Substitutions in an antibody Fv directed at a helix-turn-helix protein

The Fv covers adjoining helices and strands, with nearby loops, on a helix-turn-helix domain-containing protein from the Terrabacteria group. This surface mixes charged, polar and hydrophobic side chains. All structures and binding effects described here are computed, not measured.

Target sequence: MTQAPSSSEELLQVLNALASPHRLRIIAALAGSRVYVSQLARQLQMNRPLLYMHLQRLEAAGLVTGTLETTRDGSSVKYFELVPFVLSLTPEAITEAMRSPQSEQVETGGAGTGGPQSGGSGEDKS

Starting Fv: VH: QVQLVQSGAEVKKPGASVKVSCKASGYTFTDAVIHWVRQAPGQGLEWMGRIDPYDGFKKYAPRLQDRVTMTRDTSTSTVYMELSSLRSEDTAVYYCARYALGEIFDYWGQGTTVTVSS VL: DVVMTQSPLSLPVTLGQPASISCKSSQSLVHTSGSSSLHWFQQRPGQSPRRLIAKVSNRSSGVPDRFSGSGSGTDFTLKISRVEAEDVGVYYCMQHVRRPGTFGQGTRLEIK

Folding the sequences together gives this model.
């Protein structure tokens, strides 16, 4: 259900989220089913503050989603699950992401405007 | 505990810009994404975009992307939404809302009324 | 965009009676894992929205158990088992499965 990145900002966010051995291990641990945070921490031998930081990075990029569940005794537990995604990373995909009107807002406040890029398209409207 | 406190009401003329602030407290500012949602009089809720205070990454609604800018100041735990080239249909209450760790919009700001009139 | 359609748009109810609000999506909201990111918000007169229910049926902290949510696929329902005076307001469903997240038009609940 994850849409293709529609801007350089969105592409960079996804790439940054995936650029961590910890986060790749989290994704692998979630591949088969949802997992409670306590179980995920134990399986990955990762303390909770570190795990939450990584889960936040993945969720902000749209790669996982968490759910707070209230148990019968009134306590709360949280589990995470993958948001299915496919990333096709090619020079063409990068070029397409750079056509977005949003491409210049993330990284620099500098005066650097790129030269004309071929194809500034709105195909990412879904 | 968690609070999102927004700046006060604004009256603007068509063609002007407005910048609304949302100050977060009660949690680590960079641990949650802030979304902006607006509501025209008598109408429903419209999503405008989001900003991640951790790294400043943003995503805007396509209908607004040419006119909206979102920024954050980590030293004051504040996000900003600026809407330019205002039109009468931009008259609305503007809300910030928090999304963290699976908790979509668990906390909302009090809303900021922006009135665009000639 | 996924269109979320609520019915009814206006819902007058007698105190103490049940209320039911329907929300239908233009596309299925089921993740591959089987979960659905369909949420319900309440907006009391003059106030900001407040989340009532996350992911179909999970009540938020402080939400009375007279509120319940159900549904799957494209059809979802919010029920209030016995309406109280404090329940007056507008109720919105929202999907967050497909970008951009989208809200229903709202259902105004009023006391007869």
């Amino acid at each position: 259900m994850t849409q293709a990145p529609s801007s350089s900002e969105e592409l960079l966010q996804v790439l940054n989220a995936l650029a961590s051995p910890h986060r790749l291990r989290i994704i692998a641990a979630l591949a088969g089913s949802r997992v409670y945070v306590s179980q995920l921490a134990r399986q990955l031998q990762m303390n909770r503050p570190l795990l939450y930081m990584h889960l936040q990075r993945l969720e902000a990029a749209g790669l996982v989603t968490g759910t707070l569940e209230t148990t019968r005794d009134g306590s709360s537990v949280k589990y995470f699950e993958l948001v299915p995604f496919v990333l096709s990373l090619t020079p063409e995909a990068i070029t397409e992401a750079m056509r977005s009107p949003q491409s210049e807002q993330v990284e620099t406040g500098g005066a650097g405007t790129g030269g004309p890029q071929s194809g500034g398209s709105g195909e990412d409207k879904s | 505990q968690v609070q999102l406190v927004q700046s006060g009401a604004e009256v603007k003329k068509p063609g002007a810009s407005v910048k609304v602030s949302c100050k977060a407290s009660g949690y680590t500012f960079t641990d949650a994404v802030i979304h902006w949602v607006r509501q025209a009089p008598g109408q429903g809720l419209e999503w405008m975009g989001r900003i991640d205070p951790y790294d400043g990454f943003k995503k805007y609604a396509p209908r607004l992307q040419d006119r909206v800018t979102m920024t954050r100041d980590t030293s004051t735990s504040t996000v900003y939404m600026e809407l330019s080239s205002l039109r009468s249909e931009d008259t609305a209450v503007y809300y910030c809302a928090r999304y963290a760790l699976g908790e979509i919009f668990d906390y909302w700001g009090q809303g900021t009324t922006v009135t665009v009139s000639s | 965009d996924v269109v979320m359609t609520q019915s009814p748009l206006s819902l007058p109810v007698t105190l103490g009676q049940p209320a039911s609000i329907s929300c239908k999506s233009s596309q299925s909201l089921v993740h591959t894992s089987g979960s659905s990111s369909l949420h319900w918000f309440q907006q009391r007169p003059g106030q900001s929205p407040r989340r009532l229910i996350a992911k179909v049926s999970n009540r938020s902290s402080g939400v009375p158990d007279r509120f319940s949510g159900s549904g799957s696929g494209t059809d979802f329902t919010l029920k209030i088992s016995r309406v109280e005076a404090e329940d007056v307001g507008v109720y919105y469903c929202m999907q967050h499965v497909r970008r951009p997240g989208t809200f229903g038009q709202g259902t105004r609940l009023e006391i007869k």

Numbering is sequential along each chain. Antibody residues are marked VH or VL, and unmarked residues belong to the target. Each mutant is compared with the reference, the best design so far, which is initially the starting Fv.

(1) VH Phe57Leu, in CDR-H2, is predicted to bind more weakly. The phenyl ring lies against Glu9, Leu12 and Gln13 on a target helix, whereas the mutant cannot be placed reliably. Leucine may lack the breadth to cover this patch.

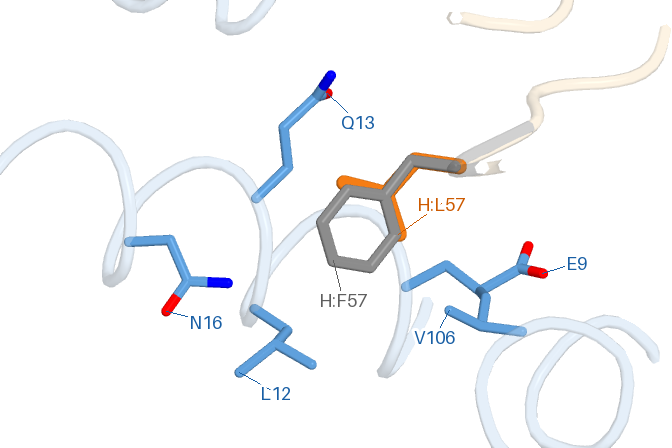
VH Phe57Leu overlaid on the reference pose near Glu9, Leu12 and Gln13, with the old side chain gray, the new one orange and target residues blue. The close-ups each come from a single predicted structure, whose polar contacts are dashed; a bond that most other predictions lack is treated as absent in the text.

(2) VH Val33Met, in CDR-H1, gives weaker predicted binding. Valine only grazes Gln56 and Ala60, and no dependable binding mode emerges with methionine. The longer side chain may be hard to accommodate beside the helix.

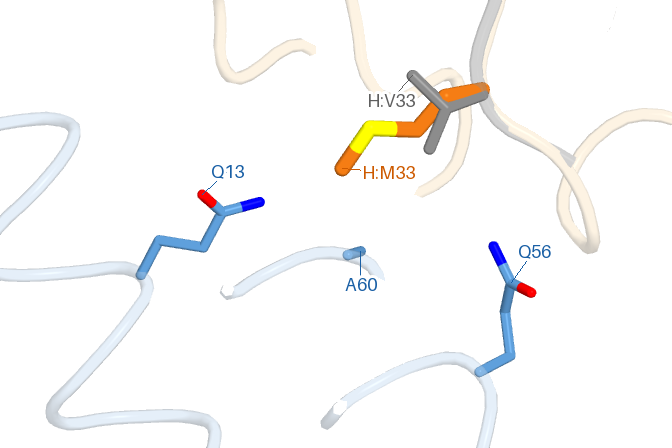
VH Val33Met superposed on the reference, beside Gln13, Gln56 and Ala60.

(3) With VH Tyr99Gln, in CDR-H3, the Fv is predicted to bind more weakly. Tyrosine rests on Glu59, while the mutant's position on the target is uncertain. A flexible amide probably cannot replace the ring's flat packing surface.

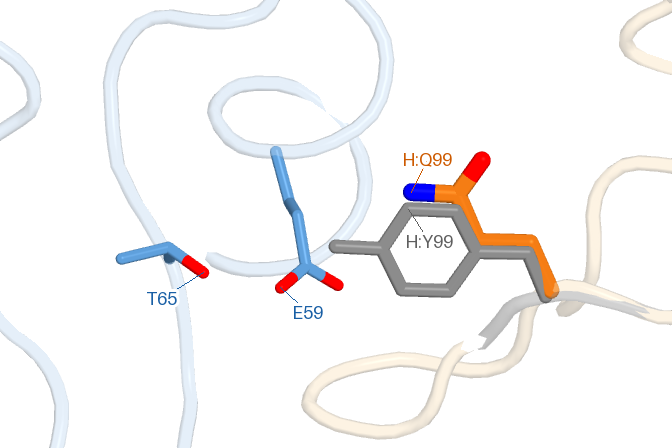
VH Tyr99Gln overlaid on the reference, with Glu59 and Thr65.

(4) VH Phe57Tyr is expected to bind more weakly. The ring that meets Glu9, Leu12 and Gln13 gains only a hydroxyl, yet no convincing complex results. That group may be crowded or costly to bury. Together with the leucine mutant, this suggests a preference for a nonpolar aromatic ring.

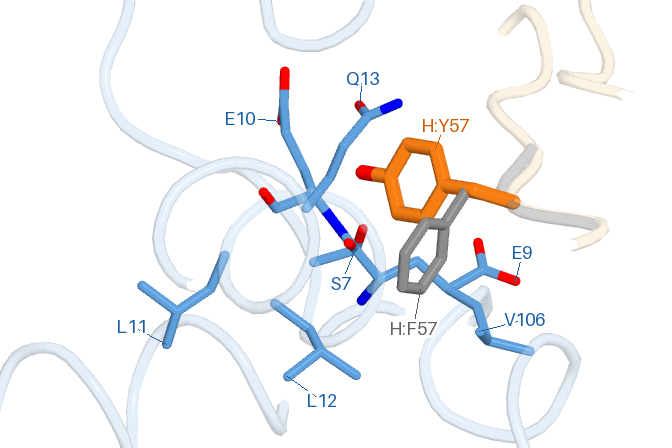
VH Phe57Tyr superposed on the reference, near Glu9, Glu10, Leu12 and Gln13.

(5) VH Lys59His, in CDR-H2, weakens predicted binding. Lysine forms a salt bridge with Glu10, which the shorter, mostly neutral histidine is unlikely to reproduce. The mutant's placement is too uncertain to confirm this explanation.

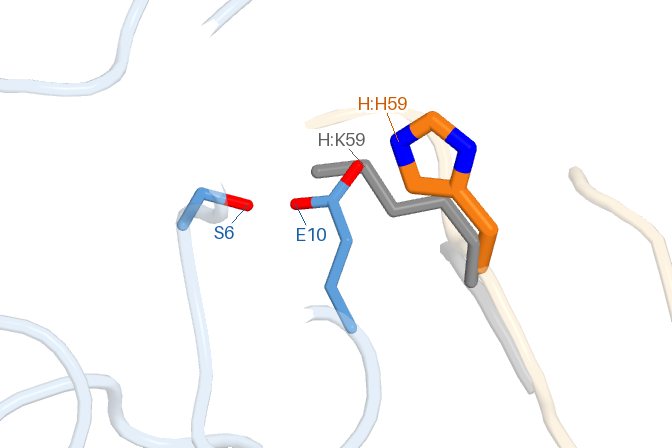
VH Lys59His overlaid on the reference, with Ser6 and Glu10.

(6) VH Asp55Asn, in CDR-H2, is predicted to bind far more tightly and becomes the reference. Both side chains merely brush Arg57, and asparagine also skims Thr108. The Fv shifts, and VH Lys59 gains packing against Glu10. Removing a negative charge may help at a glutamate-rich surface, but these small contact changes do not explain so large a gain.

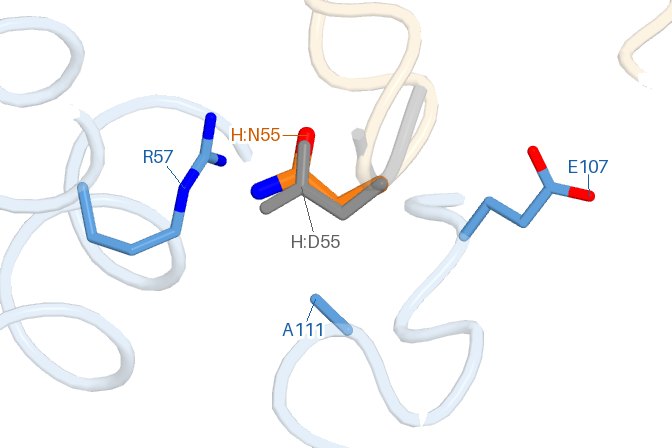
VH Asp55Asn with Arg57, Glu107 and Ala111.

(7) VH Thr28Ile, in CDR-H1, leaves predicted binding about the same and is not retained. Although the pose moves, neither residue makes a lasting target contact, which probably explains the indifference.

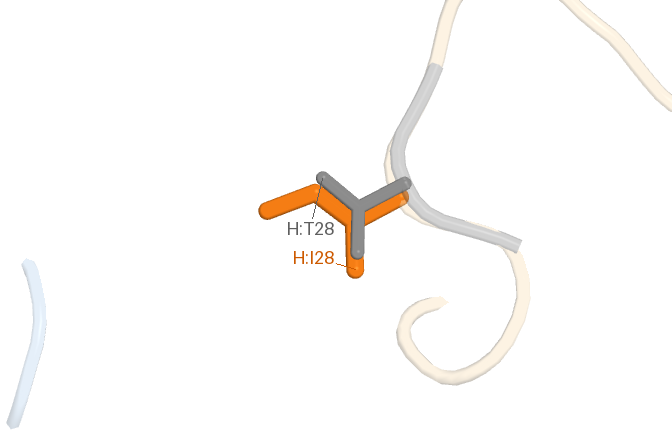
VH Thr28Ile, with the reference laid onto the mutant pose and no target residue close enough to draw.

(8) With VL His31Leu, in CDR-L1, the Fv is predicted to bind much more tightly, and the substitution is carried forward. Histidine contacts Val83, whereas leucine also lies against Thr65 and Glu81 on the target strands. As the Fv repositions, VL Thr32 gains packing and a backbone-to-backbone hydrogen bond with Leu82. VH Leu101 trades its backbone hydrogen bonds to Gln56 and Glu59 for packing against Glu59. Leucine plausibly fits the nonpolar parts of the strand surface better, letting its loop settle there.

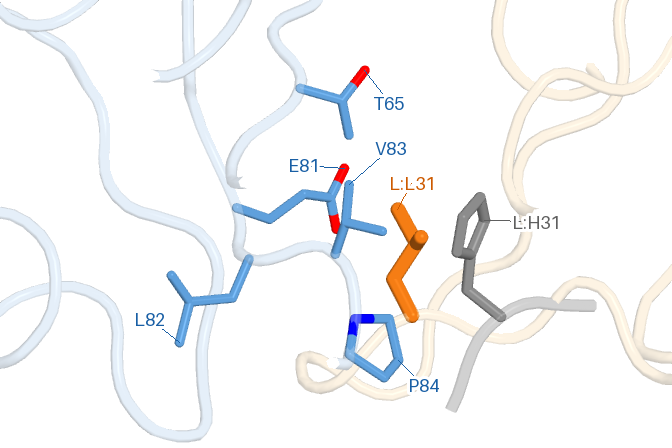
VL His31Leu beside Thr65, Glu81, Leu82 and Val83.

(9) VH Leu101Phe, in CDR-H3, is predicted to bind far more weakly. Leucine nestles among Tyr52, Leu55, Gln56, Glu59 and Phe80, with its backbone hydrogen-bonded to Lys78. Phenylalanine loses the Leu55 and Glu59 packing, leans on Lys78 and moves its backbone bond to Glu59. The shifted Fv also loses a hydrogen bond from VH Arg50 to the Ala60 backbone. The ring appears too bulky for this pocket.

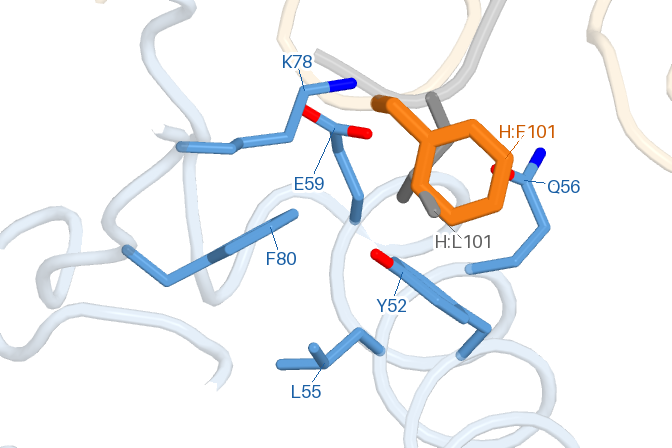
VH Leu101Phe among Tyr52, Leu55, Gln56, Glu59, Lys78 and Phe80.

(10) For VL Thr32Phe, in CDR-L1, computed binding is weaker. Phenylalanine keeps the backbone pairing and packing with Leu82 and exchanges a Pro84 contact for Ala31, but it cannot make threonine's side-chain hydrogen bond to the Leu82 backbone. Elsewhere, VH Leu101 regains its backbone bonds to Gln56 and Glu59 but loses its Glu59 packing. The missing hydroxyl or the added bulk may be responsible for the outcome.

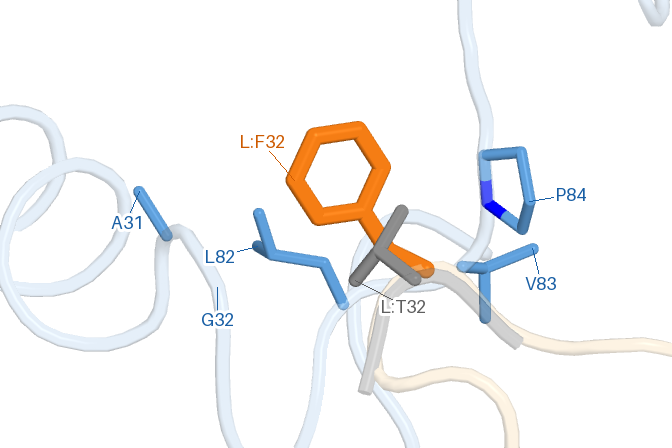
VL Thr32Phe near Ala31, Leu82 and Pro84.

(11) VL Arg99Gly, in CDR-L3, is predicted to bind more tightly and becomes the reference. Arginine makes a salt bridge with Glu10 and a backbone hydrogen bond to Gln3, while glycine has no persistent contact. The Fv moves, bringing VL Val97 onto Val83 and breaking the salt bridge between VH Lys59 and Glu10. A smaller, more flexible residue may allow a fit that outweighs the lost ion pairs.

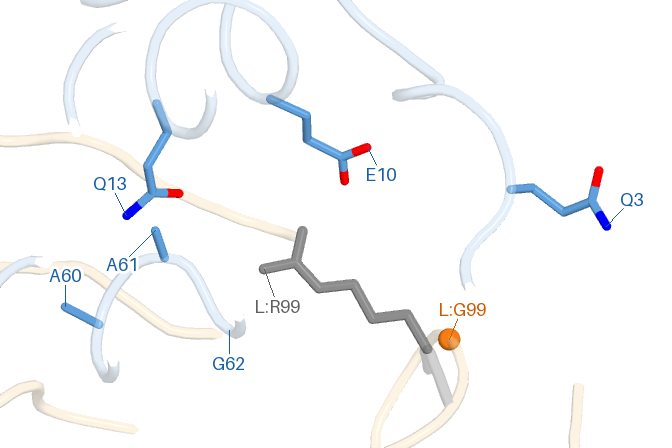
VL Arg99Gly with Gln3, Glu10, Gln13 and Ala60.

(12) VL Leu31Phe is predicted to bind about as tightly as the reference, so leucine stays. Both residues cover Thr65, Glu81 and Val83, suggesting that either hydrophobic shape serves. In the altered pose, VL Thr32 loses its backbone pairing and packing with Leu82. This may be offset by the return of the VH Lys59 salt bridge and the VH Leu101 backbone bonds to Gln56 and Glu59.

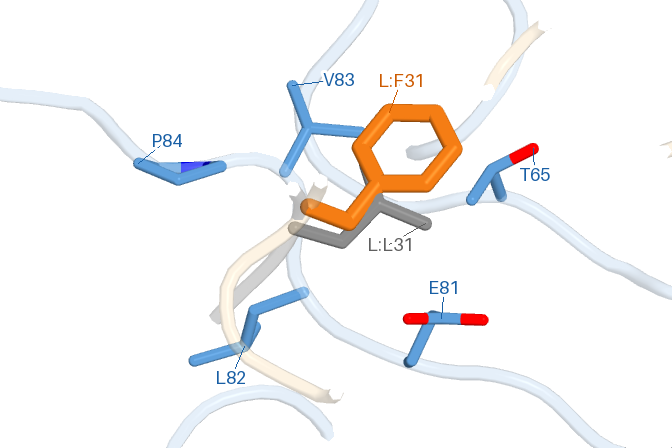
VL Leu31Phe beside Thr65, Glu81 and Val83.

(13) VH Arg50Tyr, in CDR-H2, is expected to bind more weakly. The pose changes, but tyrosine, like arginine, hydrogen-bonds to Gln13 and the Ala60 backbone. The contacts therefore leave the loss unexplained, although arginine's charge or flexibility may matter.

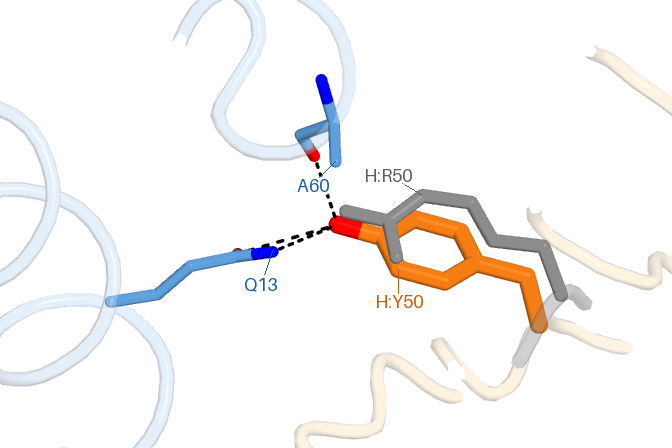
VH Arg50Tyr with Gln13 and Ala60.

(14) With VL Thr32Ser, predicted binding is essentially unchanged, and threonine is kept. Serine preserves the backbone pairing and packing with Leu82 despite a shift in pose. Threonine's methyl group thus seems dispensable, and both small hydroxyl residues appear better suited here than phenylalanine.

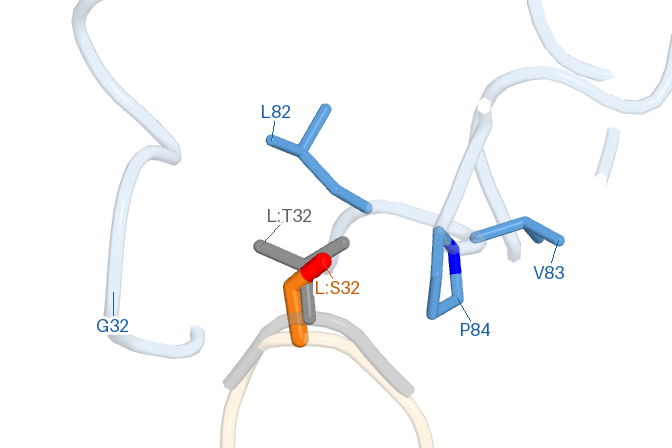
VL Thr32Ser near Gly32, Leu82, Val83 and Pro84.

(15) VH Asp52Asn, in CDR-H2, is predicted to bind much more weakly. Aspartate forms a salt bridge with Arg57, and the mutant has no well-defined placement. Because asparagine is nearly the same size, the lost charge is the likely cause.

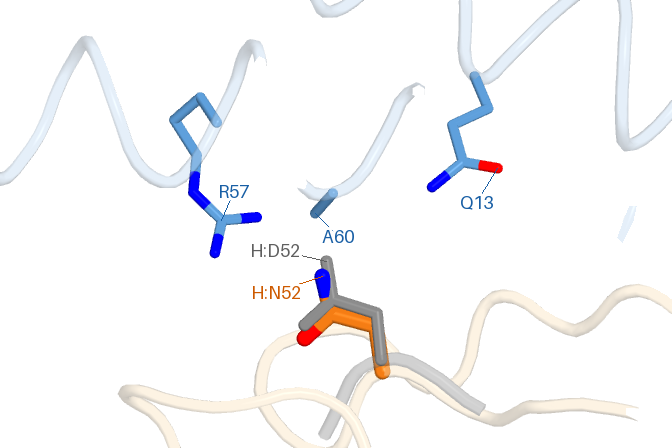
VH Asp52Asn overlaid on the reference, with Gln13, Arg57 and Ala60.

(16) For VH Asp52Glu, predicted binding is far weaker. Glutamate keeps the charge but loses the Arg57 salt bridge, instead hydrogen-bonding to Gln13 and lying against Gln13 and Ala60. The Fv shifts, and a new hydrogen bond from VH Tyr99 to Glu59 evidently does not compensate. This position seems to need aspartate's length as well as its charge.

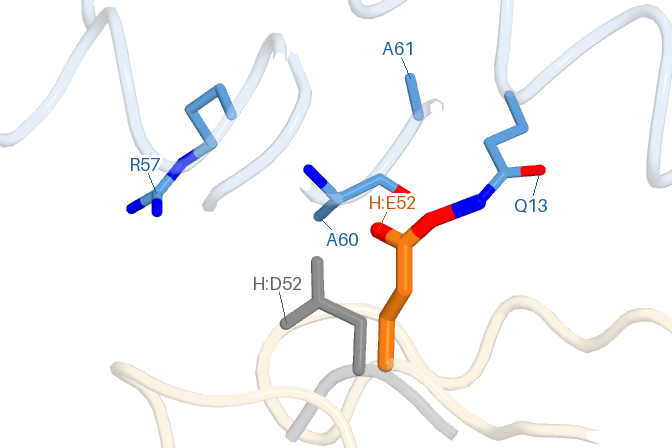
VH Asp52Glu beside Gln13, Arg57 and Ala60.

The best design overall is mutant 11, which combines VH Asp55Asn, VL His31Leu and VL Arg99Gly. It is predicted to bind far more tightly than the starting Fv, and its interface is modelled with confidence.

Final Fv: VH: QVQLVQSGAEVKKPGASVKVSCKASGYTFTDAVIHWVRQAPGQGLEWMGRIDPYNGFKKYAPRLQDRVTMTRDTSTSTVYMELSSLRSEDTAVYYCARYALGEIFDYWGQGTTVTVSS VL: DVVMTQSPLSLPVTLGQPASISCKSSQSLVLTSGSSSLHWFQQRPGQSPRRLIAKVSNRSSGVPDRFSGSGSGTDFTLKISRVEAEDVGVYYCMQHVRGPGTFGQGTRLEIK

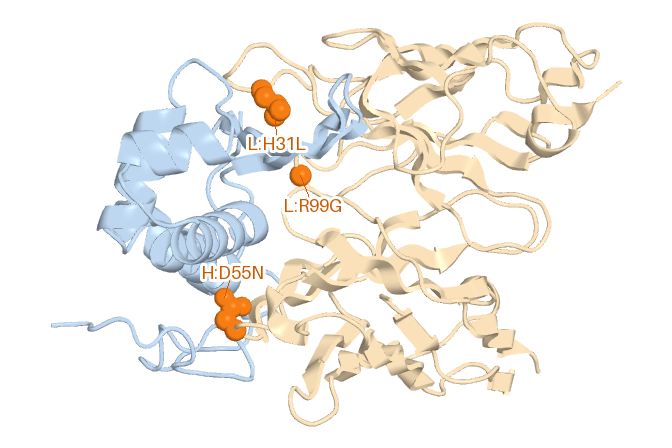
The final complex, with the target pale blue, the Fv pale orange and side chains that differ from the start shown as orange spheres.

On the target helices, the predictions favor closely matched side chains: a short acid, VH Asp52, opposite Arg57; a nonpolar ring, VH Phe57, over Glu9, Leu12 and Gln13; and a branched aliphatic residue, VH Leu101, in the pocket around Leu55 and Phe80. They also favor keeping compact VH Val33 at Ala60, aromatic VH Tyr99 at Glu59 and VH Arg50 near Gln13.

Along the strands, they favor leucine or phenylalanine at VL position 31 and threonine or serine at VL position 32, where the backbone can pair with Leu82. Hydrogen bonds from VL Ser33 and VL Ser35 to Glu81, and from VL Lys55 to Thr65 and the Gly66 backbone, accompany these contacts, although those positions are untested. Among positions with little contact in the final design, neutral VH Asn55 is preferred to aspartate and VL Gly99 to arginine.

The predictions most strongly disfavor changing the charge or length of VH Asp52 and replacing VH Leu101 with a bulky ring. The salt bridges to Glu10 appear expendable, although lysine still fares better than histidine at VH position 59.